# Nanobody against a Gammaproteobacterial sugar nucleotide-binding protein: interface notes

Target, a sugar nucleotide-binding protein from Gammaproteobacteria (possibly one domain of it): ADRNRSHWSTSKTPSYTKSVSWQHHHAGKGNNFAKTMLRLAKEREELAVINDQFGAPTGAELLADCTAHAIRVALKKPEVAGLYHLVASGTTTWHDYAALVFEEARKAGINLALNKLNAVPTTAYPTPARRPHNSRLNTEKFQQNFALVLPDWQVGVKRMLNELFTTTAI

Starting binder, a nanobody (VHH): QVQLVESGGGLVQSGDSLRLSCTASGRDLGNYIMGWYRQAPGKRRELVADIQFPGTIMYADSVKGRFTISRDNTKDTVYLQMNSLKPEDTAVYYCNALDIFYDEDYWGKGTQVTVSS

Here is the predicted structure of the unmutated complex.
Amino acid sequence: ADRNRSHWSTSKTPSYTKSVSWQHHHAGKGNNFAKTMLRLAKEREELAVINDQFGAPTGAELLADCTAHAIRVALKKPEVAGLYHLVASGTTTWHDYAALVFEEARKAGINLALNKLNAVPTTAYPTPARRPHNSRLNTEKFQQNFALVLPDWQVGVKRMLNELFTTTAI
Amino acid sequence: QVQLVESGGGLVQSGDSLRLSCTASGRDLGNYIMGWYRQAPGKRRELVADIQFPGTIMYADSVKGRFTISRDNTKDTVYLQMNSLKPEDTAVYYCNALDIFYDEDYWGKGTQVTVSS
């Protein structure tokens, strides 16, 4: 077949109905964690965020671009067909992701009321066993077979934030 | 789907106390910010108090020292103890749950609190 599978596995998102997702959309679309953090930080002096769940925030645009490239390569080289993991490089937590969001907002001149960002463990929540502690994925197979270097997660997040700060998007 | 049900409202006299309860169903809301908002006739809905984790609580200035928010995660219930009630506290009180990961709010249908002088 000229197509491996119709999907990518980007993370081990929880199976409960309120899935935690490390993906982020274009700044002008939909909800995402960064938008939530910014909205809360404008009105709150203190916020608590989980610091023992690990993953790599990954932009939808990166996934789309890499998928399109992978399809083109696979049409020429059918031997690369298979299942792959595709996420941005590096690792972070929700807490450290939020910290980066606030750092970039302050650099952009946005006033935040927030002055205390507390790190909390997953065990502060009632159902800690149902959360993926580790959504880190090995992307070496993808990068080698498709001759790509995946950017660090900070690159995609900073780009998304810059777009958010320079638009009237909510 | 999250559903929030408020109870405990009523008609009281100035200086009285009331305790509002909000019970959540449908989901484990441990990672949500739970809170109370109120809306008086002709006014915008305003935050009264919210609570995220133990020790992370915010109160509106108008209720500090009189109202206390608390949360029982084992019952998926948030409480608002309202002491020293004033006629200015008359409003419909709404329970709110916010999912910090997806910027999603859930609202109860509200409970009327009326404080007569």

Binder residues are numbered sequentially along the chain, not by an antibody scheme. The target surface mixes basic residues (R39, R44, R131), acidic ones (E43, E45, E46) and a greasy, partly aromatic patch (F33, I50, W94, Y125). At the start, the binder's CDR1 residue N31 lay against the target's Y125, CDR2 residue D50 formed a salt bridge with R44, and CDR3 residue F101 sat against F33 and W94.

Both the structures and the binding results here were computed from models of the two proteins together; nothing was measured.

Each variant was built on the working design, meaning the best one so far.

## N31L with Q52L

Under N31L and Q52L, the predicted affinity of this binder moved downward, and neither change was kept. N31 (CDR1) had rested on the target's Y125. Q52 (CDR2) had packed on A48 and hydrogen-bonded to its backbone through its side chain. The variant's own pose was too uncertain to read new contacts from. Leucine cannot make a side-chain hydrogen bond, which may be part of the cost, though the two changes were not separated.

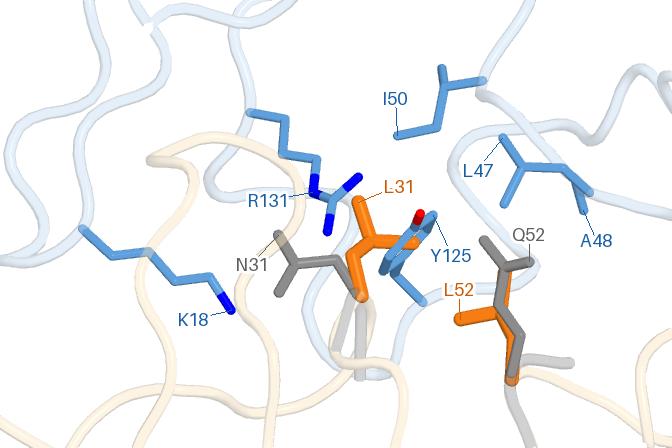
Binder changes N31L and Q52L, laid onto the earlier pose, with the old side chains gray, the new ones orange and target residues including A48, I50 and Y125 blue. These views use one predicted model apiece and draw its polar contacts as dashes; only those that persist from model to model count as bonds in the text.

## L29F with D99A

Logged L29F and D99A. Predicted affinity for the target: maintained, so the working design stayed the same. L29 (CDR1) and D99 (CDR3) had no steady contact with the target, and neither did their replacements. Two contacts elsewhere disappeared, F53 against V120 and a hydrogen bond from the backbone of Y102 to the target's N31, without a visible penalty. Side chains that touch little probably have little to lose.

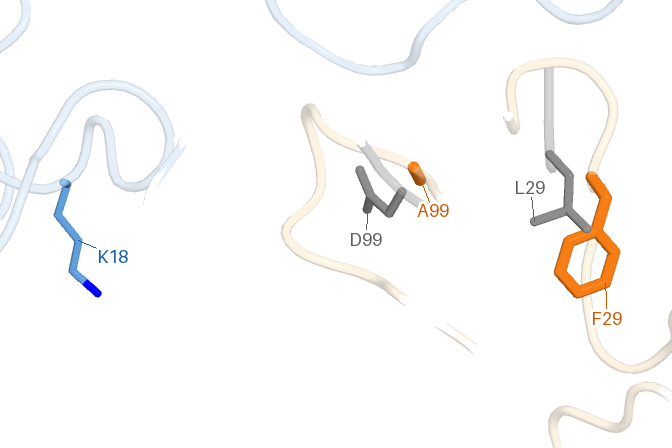
Binder changes L29F and D99A, with the target's K18 nearby.

## T56H with Y102Q

With T56H and Y102Q in place, binding was predicted to stay level; neither was carried forward. T56 (CDR2) had packed on the target's E46, whereas H56 moved to A48 and N118. In CDR3, Y102 had packed on V20 and S21 and made a backbone hydrogen bond to the target's N31. Q102 made only faint contact with N31 and R131. The contacts do not show whether one change offset the other.

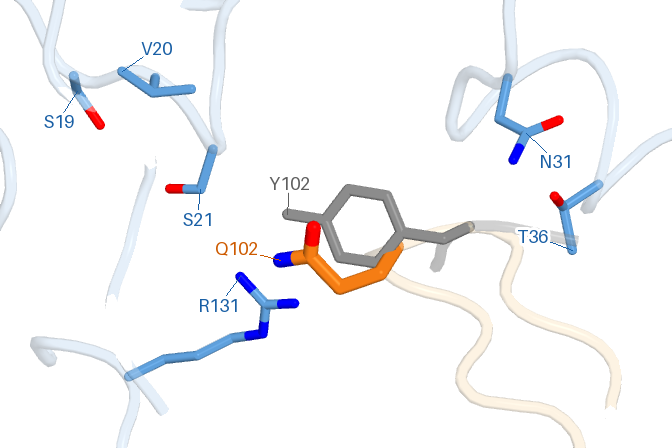
Binder change Y102Q beside the target's V20, S21, N31 and R131.

## N31L with D50Q

N31L and D50Q yielded a binder that, compared to the working design, was predicted to grip the target less firmly. Both were dropped. N31 had packed on the target's Y125, and D50 (CDR2) had held a salt bridge with R44. No reliable pose came out for the variant. Glutamine is neutral, so it cannot replace the charge pairing with R44, a likely contributor to the loss.

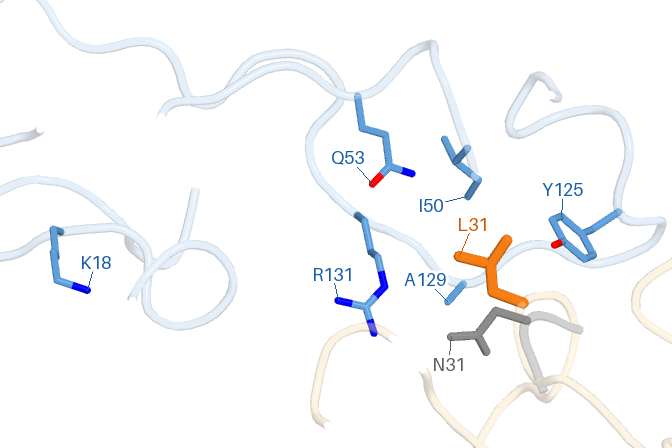
Binder change N31L near the target's I50, Y125 and R131.

## I33S with D50Q

Provided I33S and D50Q were present, the binder's hold on the target was predicted to loosen, and the working design was left alone. I33 (CDR1) had packed on the target's L40 and R44, next to the salt bridge from D50 to R44. The new contacts could not be modelled with confidence. Serine is smaller and more polar than isoleucine, and glutamine lacks aspartate's charge; either could have hurt.

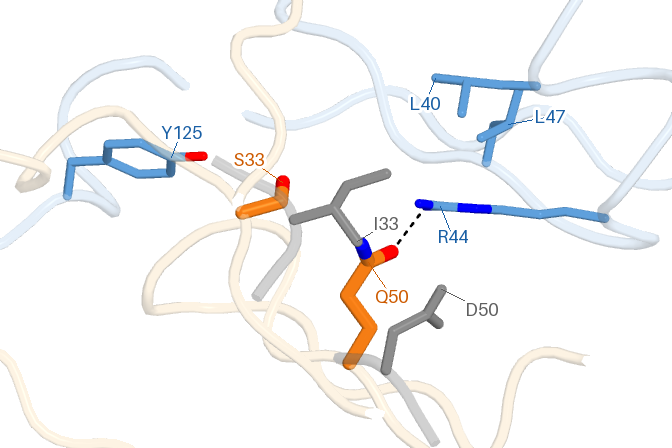
Binder changes I33S and D50Q around the target's L40 and R44.

## N31F with M58N

Under N31F and M58N, the predicted affinity of this binder moved upward by a large margin, and both changes entered the working design. F31 kept the contact with the target's Y125 and added I50. In CDR2, M58 had only packed on R44; N58 still did, and its side chain also hydrogen-bonded to the backbone of E45 and E46. The binder's framework residue Y37 gained a hydrogen bond to R44. A polar amide suits exposed backbone, but the pair was tested together, so the credit stays shared.

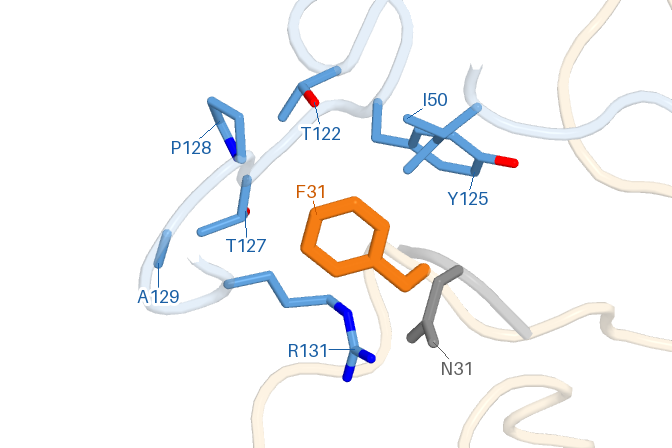
Binder change N31F, with the target's I50, Y125 and T127 among the residues drawn.

## F31V with F101W

Logged F31V and F101W. Predicted affinity for the target: maintained, and F31 and F101 stayed. V31 was left with only slight contact with the target's Y125 and T127, where F31 had packed on I50 and Y125. In CDR3, W101 rested on the same three residues as F101: I50, W94 and R131. The salt bridge from D105 to R39 was also missing. The contacts alone would suggest a loss, and they do not explain the level result.

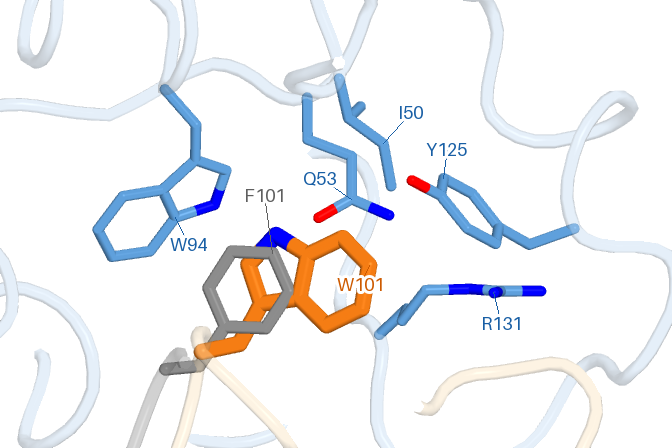
Binder change F101W against the target's I50, W94 and R131.

## F31W with F53H

With F31W and F53H in place, binding was predicted to stay level, so neither was adopted. W31 kept I50 and Y125 and reached the target's A129 and R131 as well. In CDR2, F53 had packed on A48, V120 and Y125; H53 instead packed on A124, Y125 and P126, with a side-chain hydrogen bond to the backbone of A124. The extra contacts brought no predicted gain, and the model does not show why.

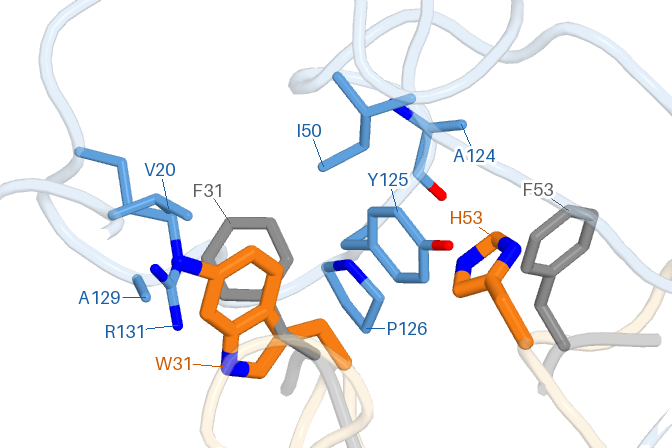
Binder changes F31W and F53H, with the target's I50, A124, Y125 and R131.

## F31S with T56S

F31S and T56S yielded a binder that, compared to the working design, was predicted to grip the target less firmly. Both were set aside. S31 barely met Y125 and R131, and S56 lost the packing that T56 had on the target's E46, L47 and A48. D99 gained a salt bridge with R131, but that did not rescue the variant. Serine is small and offers little surface for packing, a plausible reason for the drop.

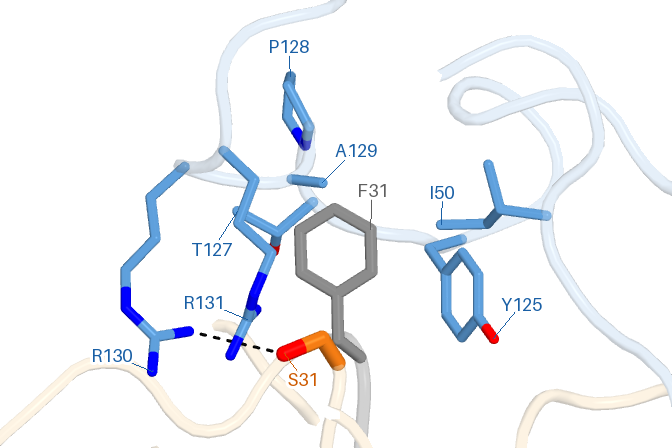
Binder change F31S near the target's I50, Y125 and R131.

## F31N with D105E

Provided F31N and D105E were present, the binder's hold on the target was predicted to tighten, and both were carried forward. This put the starting residue back at 31, now alongside N58. N31 gave up I50 but packed on Y125 and hydrogen-bonded to T127, including its backbone. In CDR3, E105 kept the salt bridge that D105 had made with the target's R39. The new polar contacts at 31 may have helped, though the paired change leaves this open.

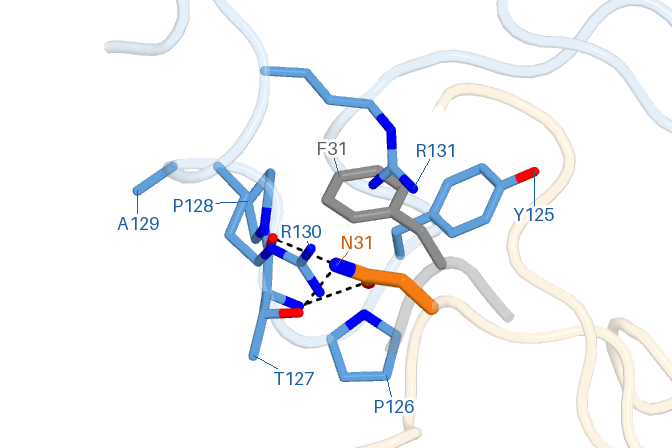
Binder change F31N, with the target's Y125 and T127 among the residues drawn.

## E105R

Under E105R, the predicted affinity of this binder moved downward by a large margin, and E105 was retained. The salt bridge with the target's R39 was replaced by two positive charges close together. D103 picked up a salt bridge with R39, but this was not enough to compensate. As this was a single change, the loss belongs to it, and charge repulsion is the likely reason.

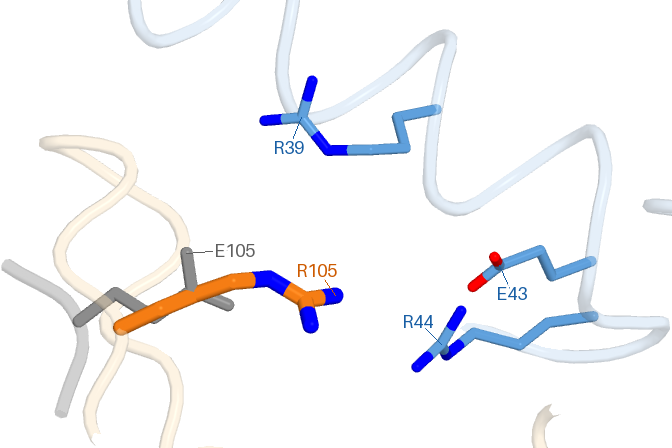
Binder change E105R facing the target's R39, E43 and R44.

## L98V with F101W

Logged L98V and F101W. Predicted affinity for the target: maintained, with no update to the working design. V98 (CDR3) still packed on the target's L40, as L98 had. W101 kept F33, I50 and R131 and gained Y125, but lost V49 and W94. Both swaps stayed hydrophobic, which probably accounts for the small effect.

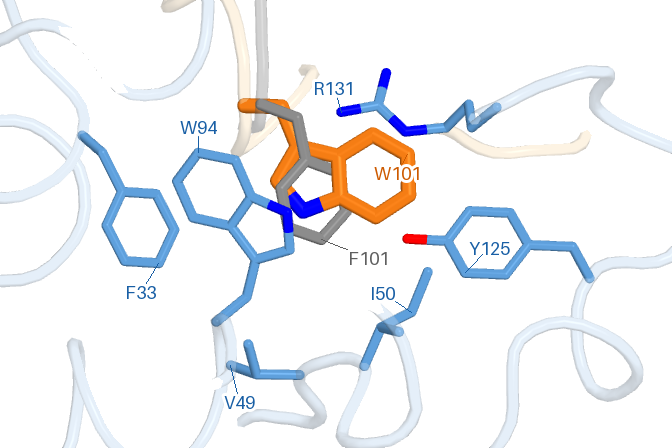
Binder change F101W among the target's F33, I50, W94 and Y125.

## N31Q with Q52M

With N31Q and Q52M in place, binding was predicted to fall sharply, and both were rejected. Q31 lost the hydrogen bonds to T127 and scarcely touched Y125. M52 still packed on A48, and on L47 too, but the side-chain hydrogen bond to the backbone of A48 was gone. The framework salt bridge from K64 to the target's E45 also vanished. Lost polar contacts are the likely cause, with the share of each change unknown.

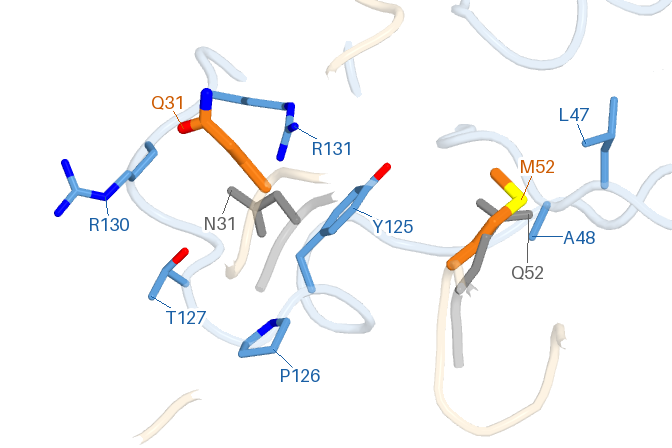
Binder changes N31Q and Q52M, with the target's A48, Y125 and T127.

## R27K with D99L

R27K and D99L yielded a binder that, compared to the working design, was predicted to grip the target just as firmly. Neither was taken up. R27 (CDR1) had sat near the target's R130, a like charge, and K27 had no steady contact. D99 had by then formed a salt bridge with R131, which L99 could not make. Easing one repulsion may have balanced losing one attraction, but this is only a guess.

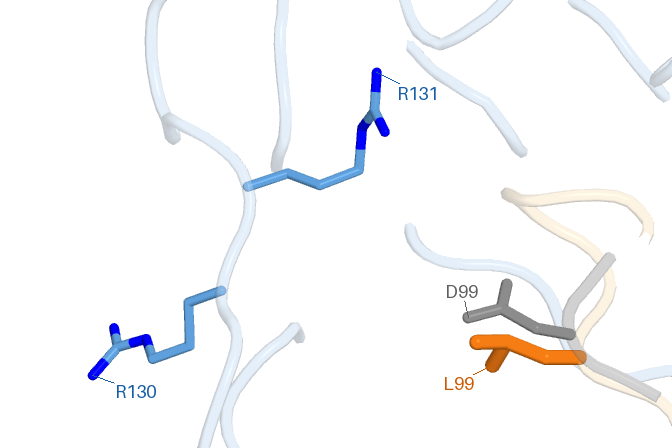
Binder change D99L near the target's R130 and R131.

## G55D with E105G

Provided G55D and E105G were present, the binder's hold on the target was predicted to stay the same, and the working design did not change. At 55 (CDR2), glycine and aspartate alike only brushed the target's E46. G105 gave up the salt bridge with R39 and touched nothing steadily. Losing that salt bridge therefore looked tolerable, in contrast to placing a positive charge there.

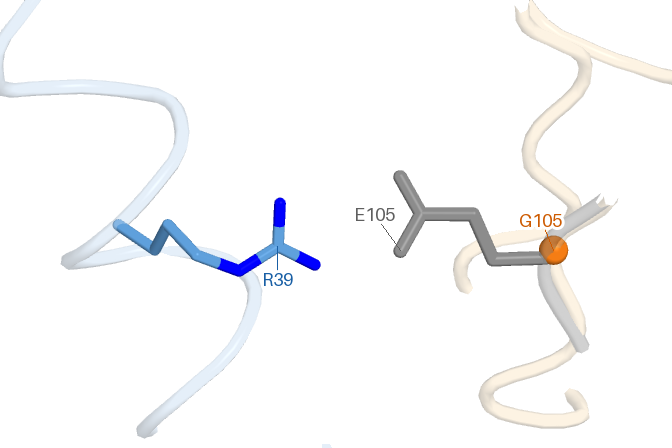
Binder change E105G beside the target's R39.

## F101Y

Under F101Y, the predicted affinity of this binder moved upward, and Y101 joined the working design. The ring still packed on the target's F33, V49, I50 and W94, and it now met Y125. Its side chain also hydrogen-bonded to Y125 and to the backbone of I50. This was a single change, so the gain is its own. Tyrosine keeps the aromatic ring and adds a polar hydroxyl, the probable source of the benefit.

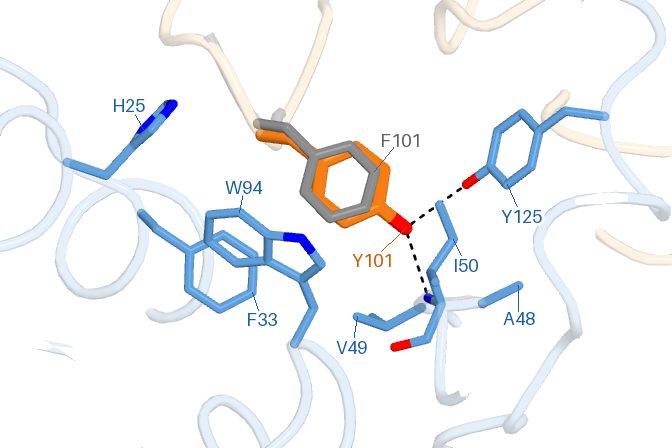
Binder change F101Y within the target's F33, V49, I50, W94 and Y125.

## Y102D with D103L

Logged Y102D and D103L. Predicted affinity for the target: improved, and both changes were kept. Y102 had packed on the target's R131, and D102 formed a salt bridge with it. D103 had packed on the target's N31, while L103 packed on the neighboring N32. Opposite charges at 102 offer a reasonable explanation, but the effect of L103 was not isolated.

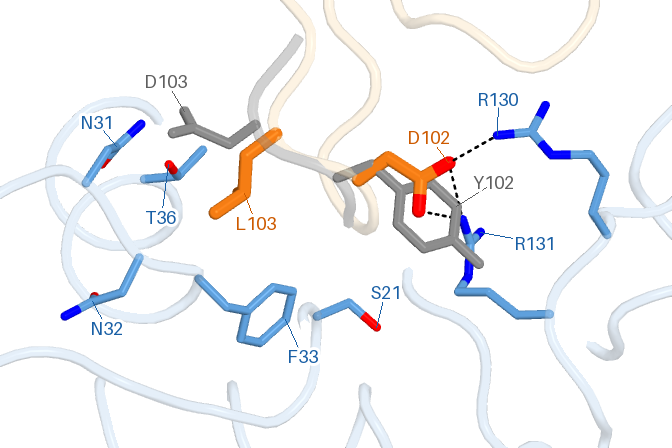
Binder changes Y102D and D103L, with the target's N31, N32 and R131.

## Final design

This last variant was the overall best, predicted to bind far better than the starting nanobody. It differed from the start by M58N, F101Y, Y102D, D103L and D105E; position 31 had returned to asparagine.

Final binder: QVQLVESGGGLVQSGDSLRLSCTASGRDLGNYIMGWYRQAPGKRRELVADIQFPGTINYADSVKGRFTISRDNTKDTVYLQMNSLKPEDTAVYYCNALDIYDLEEYWGKGTQVTVSS

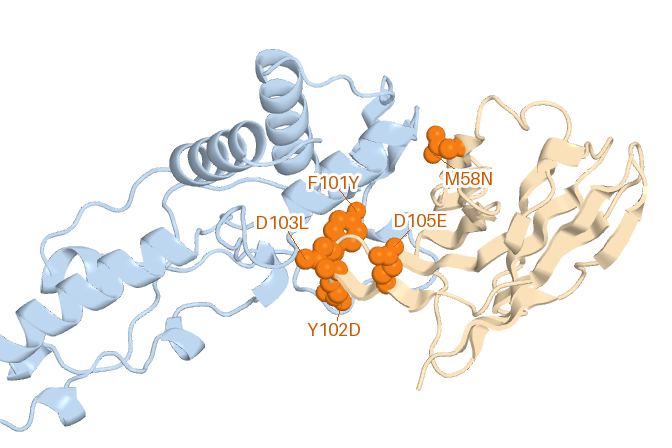
The whole modelled complex, with the target pale blue, the binder pale orange and the side chains that differ from the start shown as orange spheres.

## What this target wants from a binder

The predictions favor an aromatic side chain at 101, set among the target's F33, V49, I50, W94 and Y125. Tyrosine was the best supported, since it won as a single change; tryptophan only held level, each time alongside another change.

In CDR2, they favor an acid at 50 for R44, and side chains at 52 and 58 that can hydrogen-bond to target backbone. Every variant that replaced D50 or Q52 was predicted to be weaker, though always with a second change present. N58 arrived with a large gain and stayed, but was never tested alone.

At 31, asparagine beside N58 looked best. Leucine, serine and glutamine all appeared in weaker variants, again never alone. An acid at 102 suits R131, with the same doubt about its partner change.

The clearest thing to avoid is a positive charge at 105, facing R39. An acid fits there, but the level result with glycine suggests it is not essential. Positions with little steady contact, such as 29 and 55, offered no predicted gain in the changes tried.